Q: The target is a PTS EIIA type-2 domain-containing protein from Bacillota, possibly just one domain of it, and the binder is a minibinder of 89 residues.

Target: MAVKEILDKRVIDLDMTAKTKDEVIRHLAGLLMEAGYIQDLEGYVKDVYLRESEGITGIGNHVAIPHGKSDYVDHVGLAVGRTRDMVEWESYDEQPSDLFFLFAVPADSEGAKDHLRLIAELAGKLGNDSIMTKLQTAKSYDELLEAFA

Starting binder: MSLRERVWRMFDLIIAQLGFVRGKIRDGAKDTPEDLRALLRRILRDLGIDPDDEEKMEVVREVLDEFLEMIKGEESYEDLKRIVEVMFQ

Modelled complex:
Amino acid sequence: MAVKEILDKRVIDLDMTAKTKDEVIRHLAGLLMEAGYIQDLEGYVKDVYLRESEGITGIGNHVAIPHGKSDYVDHVGLAVGRTRDMVEWESYDEQPSDLFFLFAVPADSEGAKDHLRLIAELAGKLGNDSIMTKLQTAKSYDELLEAFA
Amino acid sequence: MSLRERVWRMFDLIIAQLGFVRGKIRDGAKDTPEDLRALLRRILRDLGIDPDDEEKMEVVREVLDEFLEMIKGEESYEDLKRIVEVMFQ
Repeated sequence: MAVKEILDKRVIDLDMTAKTKDEVIRHLAGLLMEAGYIQDLEGYVKDVYLRESEGITGIGNHVAIPHGKSDYVDHVGLAVGRTRDMVEWESYDEQPSDLFFLFAVPADSEGAKDHLRLIAELAGKLGNDSIMTKLQTAKSYDELLEAFA
Repeated sequence: MSLRERVWRMFDLIIAQLGFVRGKIRDGAKDTPEDLRALLRRILRDLGIDPDDEEKMEVVREVLDEFLEMIKGEESYEDLKRIVEVMFQ
């Protein structure tokens, strides 16, 4: 299963006005809830914050991959957000982020290992500056999808 | 919770960083094997895994090998396998 196969235009917002970590997480989780990936916004968000407390999710190049393994997730989802301004986010390169990939993962998924291959694929593309340029300038779902081809 | 279970729980962070390093190398970043090991050791320490503890590192290697088997045949496999090999030299 490739990243582009789980991309869903309903959970993508490339022009977010969020300015804080909490606003980013809550906005993207809200999209996931509206699209039917999660059942309890506050419960899911709490699980995302639990995961944030366990390790840094900013991977460099102004990108973060927050994720929440949660009983409130019905099936694997990936919300994508790009903010207008840089947002403070703990990162291995100590820089703020403006591109966010929020994974929603079922807590007891038999496919839990499969989502790890999605994370590896995603992070590999995010470490590539040519691909990152495409992601940072994409104006539509179709342009975003092309970066993951 | 066993050490293996703790490693699997935190494995997404390890995988994300290995993937990111792969992407940087493919983009032409001039990382050396020594720099790669230093970065990965920092990541492991941040996750509470002492990279000088041979027993814990053997568990990390076992989990990494299991992951590599899962992705055998995928585009990223050879690059990630090489990174893991460098990490444990």

Where does the binder sit?

A: Its first helix lies across a nonpolar patch that includes target L116, I119, A120 and L126. Around this are target R51, E54, H67, Y92, R117, N128 and D129. The structures and all effects on binding are a prediction model's estimates, not measurements.

Q: Each round is compared with the parent sequence, the best design so far. Rank G23T against the starting binder: which binds more strongly?

A: The starting binder is predicted to be stronger, so it remains the parent. Binder G23, in helix 1, only grazes target G124, G127 and N128. With threonine the binder cannot be placed with confidence. There may be too little room for a branched side chain, but that is an inference.

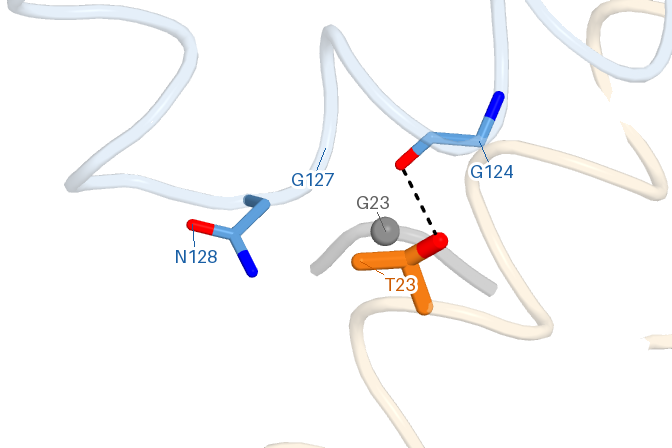
G23T beside target G124, G127 and N128, with the old side chain in gray, the new one in orange and target residues in blue. Here and below, any dashes link polar atoms that lie close in one sampled model; the discussion ignores those that don't recur across predictions.

Q: Does Q17I improve complementarity at the interface?

A: No, predicted binding is about the same, and Q17 stays. This helix 1 glutamine rests against target Y92, whereas isoleucine finds no lasting partner. The binder also sits differently, so the comparison involves more than one contact.

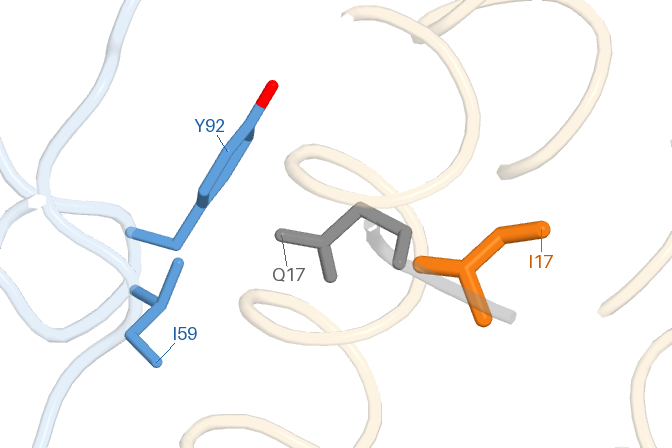
Q17I with target I59 and Y92.

Q: What does D31I do to affinity?

A: It raises predicted affinity and is carried forward. Binder position 31 is in a loop, and neither side chain keeps in contact with the target. Elsewhere, binder F20 loses its packing against target G60. The contacts do not explain the gain.

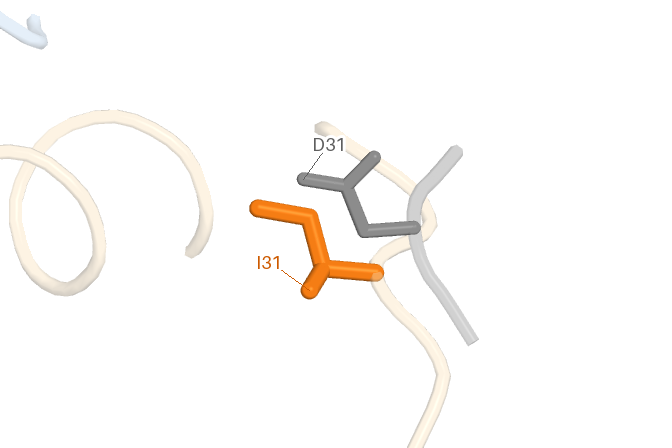
D31I, with no target residue near enough to be drawn.

Q: I'm deciding whether to order D27N. Does it bind better or worse than the parent sequence?

A: Far better in the prediction, and it becomes the parent. Binder D27, in helix 1, lies against target N128 and D129 and hydrogen-bonds to the D129 backbone, which brings two negative charges together. Asparagine has a similar shape without the charge and keeps the N128 contact.

Relief of repulsion may contribute, but other contacts shift too. For example, binder R9 gains a backbone hydrogen bond with target R51, binder D46 meets target I56, and binder K24 loses its salt bridge to target D129.

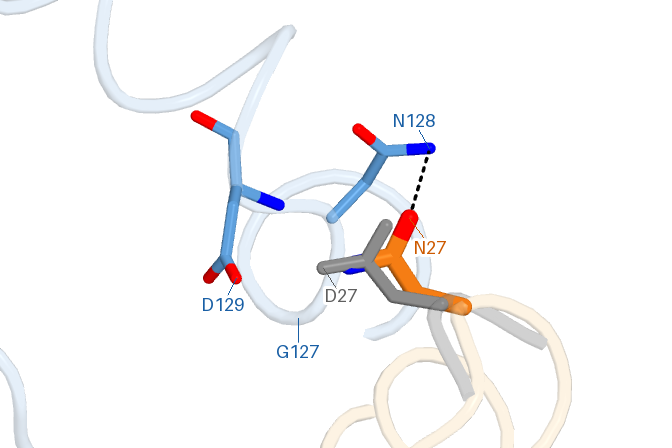
D27N with target G127, N128 and D129.

Q: Rank A16S against the parent sequence: which is stronger?

A: The parent, by a wide predicted margin, so A16 stays. Both side chains sit in helix 1 and only brush target I59, I119 and A123. Those neighbors are nonpolar, so the serine hydroxyl probably gives up water without finding a hydrogen-bond partner in return.

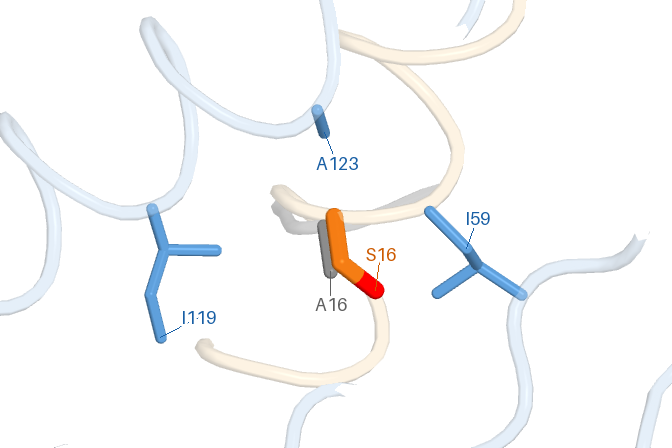
A16S with target I59, I119 and A123.

Q: Does G19T make for a better fit with the target?

A: No, modelled binding is essentially unchanged, and the parent keeps glycine. Binder G19, in helix 1, makes a backbone-to-backbone hydrogen bond with target G124. Threonine instead touches target A120 and bonds to its backbone, while binder I15 loses contact with target I119. The exchange seems to come out even.

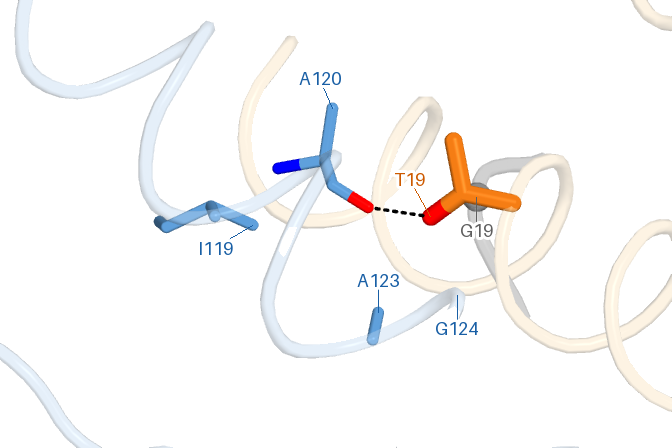
G19T with target I119, A120, A123 and G124.

Q: How does D12P affect affinity?

A: It raises computed affinity and joins the parent sequence. Binder D12, in helix 1, forms a salt bridge with target R51 and leans on target H67. Proline gives up the bridge but nestles against target H67, H115 and L116.

Proline usually strains a helix, yet a compact nonpolar ring seems to suit this spot. A salt bridge does not always repay the cost of stripping water from a charged group.

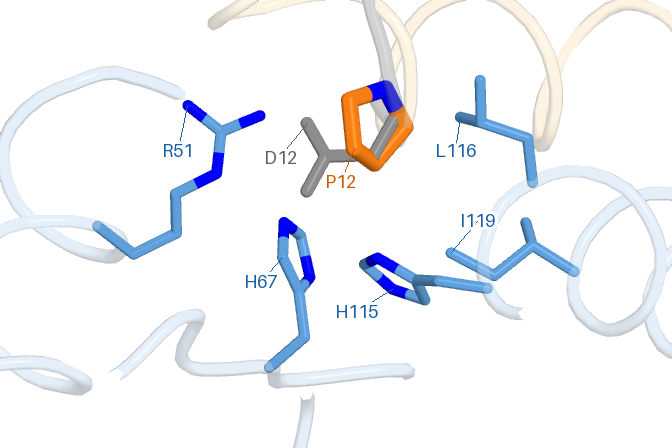
D12P with target R51, H67, H115, L116 and I119.

Q: If I order P12S/E74I, should I expect better or worse binding?

A: Expect far worse, and neither substitution is kept. Serine hydrogen-bonds to target H67 and touches target I119, but lacks proline's contacts with H115 and L116. In a binder loop, E74 loses its salt bridge to target R117, and isoleucine scarcely reaches target A120. Either loss could matter, and this round cannot separate them.

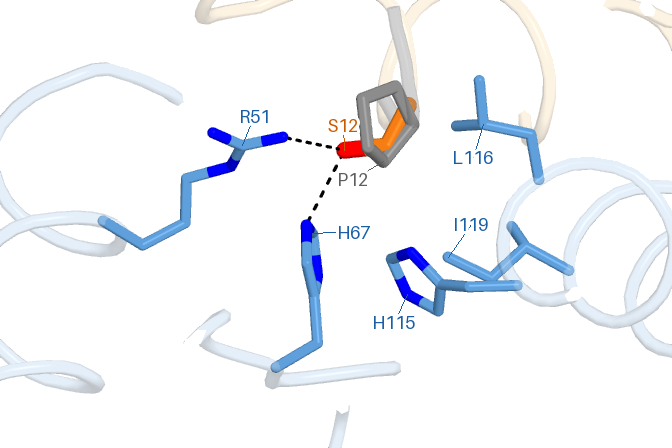
P12S with target R51, H67, H115, L116 and I119.

Q: Which binds more strongly, F20L or the parent sequence?

A: The parent is predicted to be much stronger and is retained. Binder F20, in helix 1, spans target I59, L126 and G127, while leucine holds only L126. Binder L13 also loses contact with target G55 and H67. Being hydrophobic is apparently not enough here, and the reach of the aromatic ring probably counts.

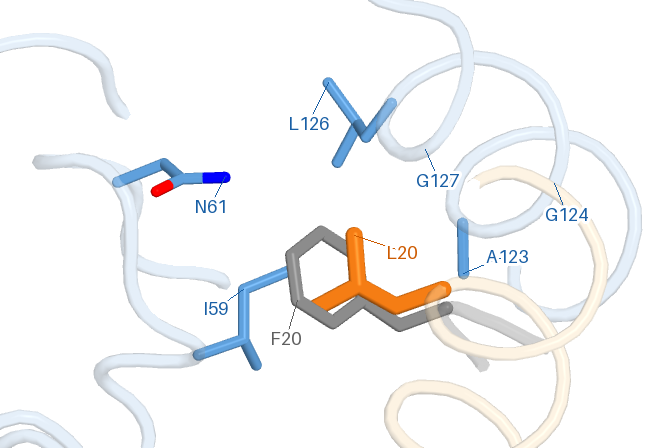
F20L with target I59, N61, A123, G124, L126 and G127.

Q: Does R42L improve complementarity?

A: No, predicted binding worsens sharply, so R42 stays. This helix 2 arginine lies against target Y92, and so does leucine, so the local contact does not explain the drop. Farther off, binder R9 loses its backbone hydrogen bond with target R51, and binder L13 shifts from target G55 and H67 to I56 and Y92.

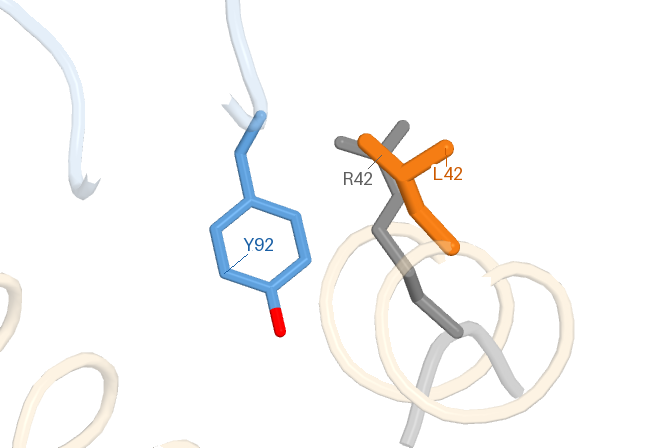
R42L with target Y92.

Q: And what does R42H do to affinity?

A: It greatly reduces predicted affinity, and the parent stands. Histidine keeps the contact with target Y92 and adds a hydrogen bond to its backbone. However, binder L13 again leaves target G55 and H67, and binder F20 leaves target I59. Arginine's length or charge may help seat the binder in a way that neither replacement does.

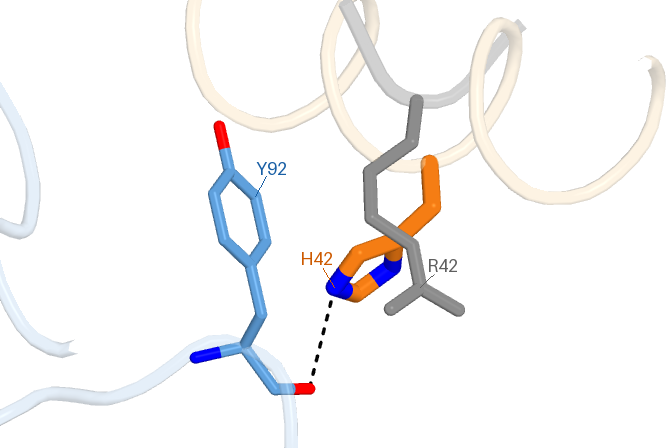
R42H with target Y92.

Q: I'm considering ordering L13M. Is it better or worse than the parent sequence?

A: Better, as modelled, and it is carried forward. Binder L13, in helix 1, touches target R51, G55, T57 and H67. Methionine keeps T57 and H67 and reaches target I59, while binder A16 settles against target I119. A flexible, unbranched chain may follow this surface more easily.

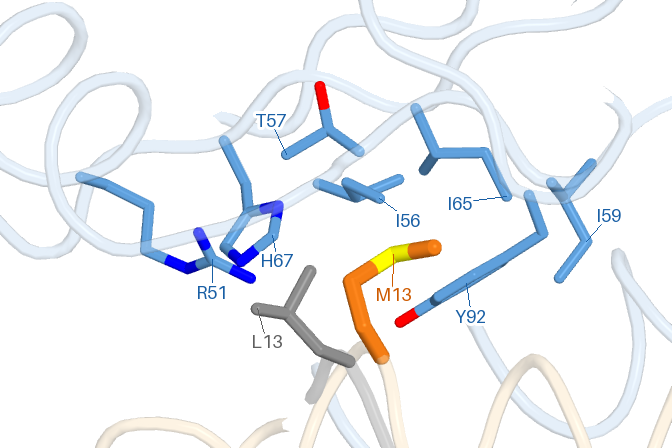
L13M with target R51, I56, T57, I59, I65, H67 and Y92.

Q: How does M10K/P12D rank against the parent sequence?

A: Far below it in predicted binding, so both substitutions are dropped. Binder M10, in helix 1, rests on target R51 and E54. Lysine keeps only E54, adding a hydrogen bond to its backbone. Aspartate at binder position 12 restores the salt bridge to target R51 and bonds to target H67, but loses target L116. This agrees with the earlier preference for proline, although lysine may share the blame.

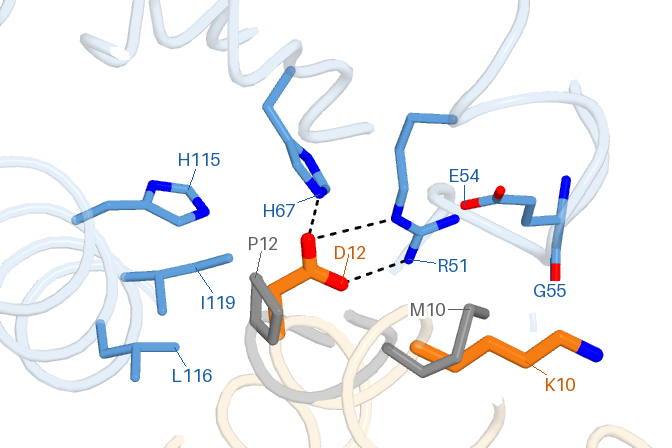
M10K/P12D with target R51, E54, G55, H67, H115, L116 and I119.

Q: Does P12E improve the fit at the interface?

A: No, computed binding is far worse, and P12 stays. Glutamate forms a salt bridge with target R51, hydrogen-bonds to target H67 and touches target L116 and I119. Proline's contact with target H115 goes, as does that of binder F11 with target L116. As a single substitution, this strengthens the inference that an acid is costly here even when it has partners.

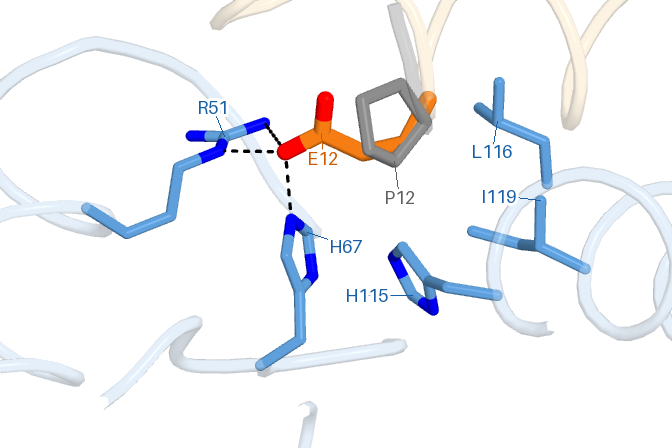
P12E with target R51, H67, H115, L116 and I119.

Q: What happens to affinity with N27D?

A: Predicted affinity stays about the same, and the parent keeps N27. In this parent, asparagine touches target N128 and hydrogen-bonds to target D129. Aspartate bonds to N128 and the D129 backbone, perhaps offsetting the repulsion from D129.

The opposite substitution gives a large predicted gain in an earlier parent, so charge alone cannot be the explanation. The effect seems to depend on the rest of the binder, which now carries P12 and M13.

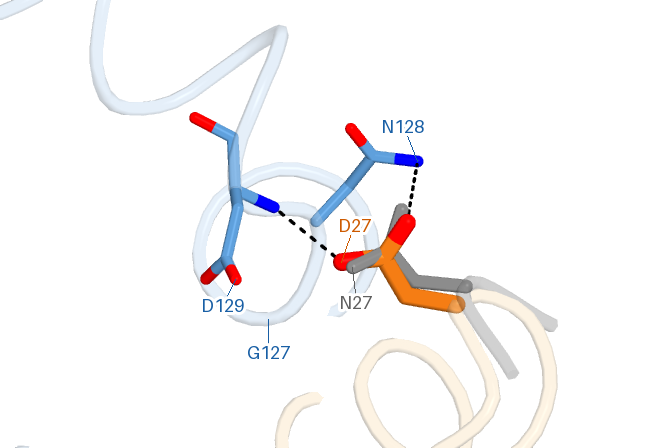
N27D with target G127, N128 and D129.

Q: Suppose I order R9N/V63F. Does it bind better or worse?

A: Better, according to the prediction, and both substitutions are kept. Binder R9, in helix 1, forms a salt bridge with target E54. Asparagine hydrogen-bonds to E54 instead and makes a backbone hydrogen bond with target R51. Binder position 63, in helix 3, has no persistent target contact as valine or phenylalanine, though it might alter the binder's internal packing.

Elsewhere, binder I15 gains contact with target L116, and binder F20 with target A123. Neither substitution can be credited alone.

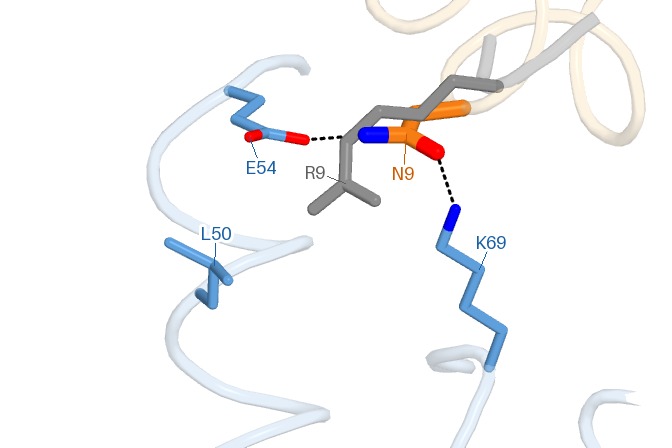
R9N with target L50, E54 and K69.

Q: Which design ranks best overall?

A: The one carrying R9N/D12P/L13M/D27N/D31I/V63F. It is predicted to bind far better than the starting binder, and its interface is modelled with confidence.

Its sequence: MSLRERVWNMFPMIIAQLGFVRGKIRNGAKITPEDLRALLRRILRDLGIDPDDEEKMEVVREFLDEFLEMIKGEESYEDLKRIVEVMFQ

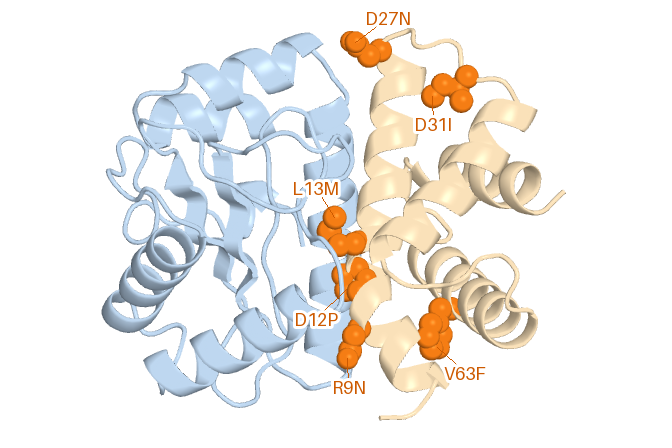
The whole final complex, with the target in pale blue, the binder in pale orange and side chains that differ from the start as orange spheres.

Q: What does this target want from a binder?

A: The predictions favor a largely nonpolar face on helix 1. That means compact P12 against target H67, H115 and L116, flexible M13 against target T57 and H67, small A16 against target I119, and aromatic F20 across target I59, A123, L126 and G127. Binder F11 and I15, with F67 from helix 3, also cover target L116, though no round varies them.

Around that face, the favored design has neutral amides at positions 9 and 27 bonding to target E54 and D129, R42 against target Y92, and E74 paired with target R117. The evidence for N9 and E74 comes only from paired substitutions, and the advantage of N27 depends on the parent. Binder I31 helps without a clear reason in the contacts.

On the binder, the predictions argue against an acid at position 12, serine at 16, leucine at 20, threonine at 23, and leucine or histidine at 42. At the center of this site, they tend to favor close nonpolar fit over added hydrogen bonds or salt bridges.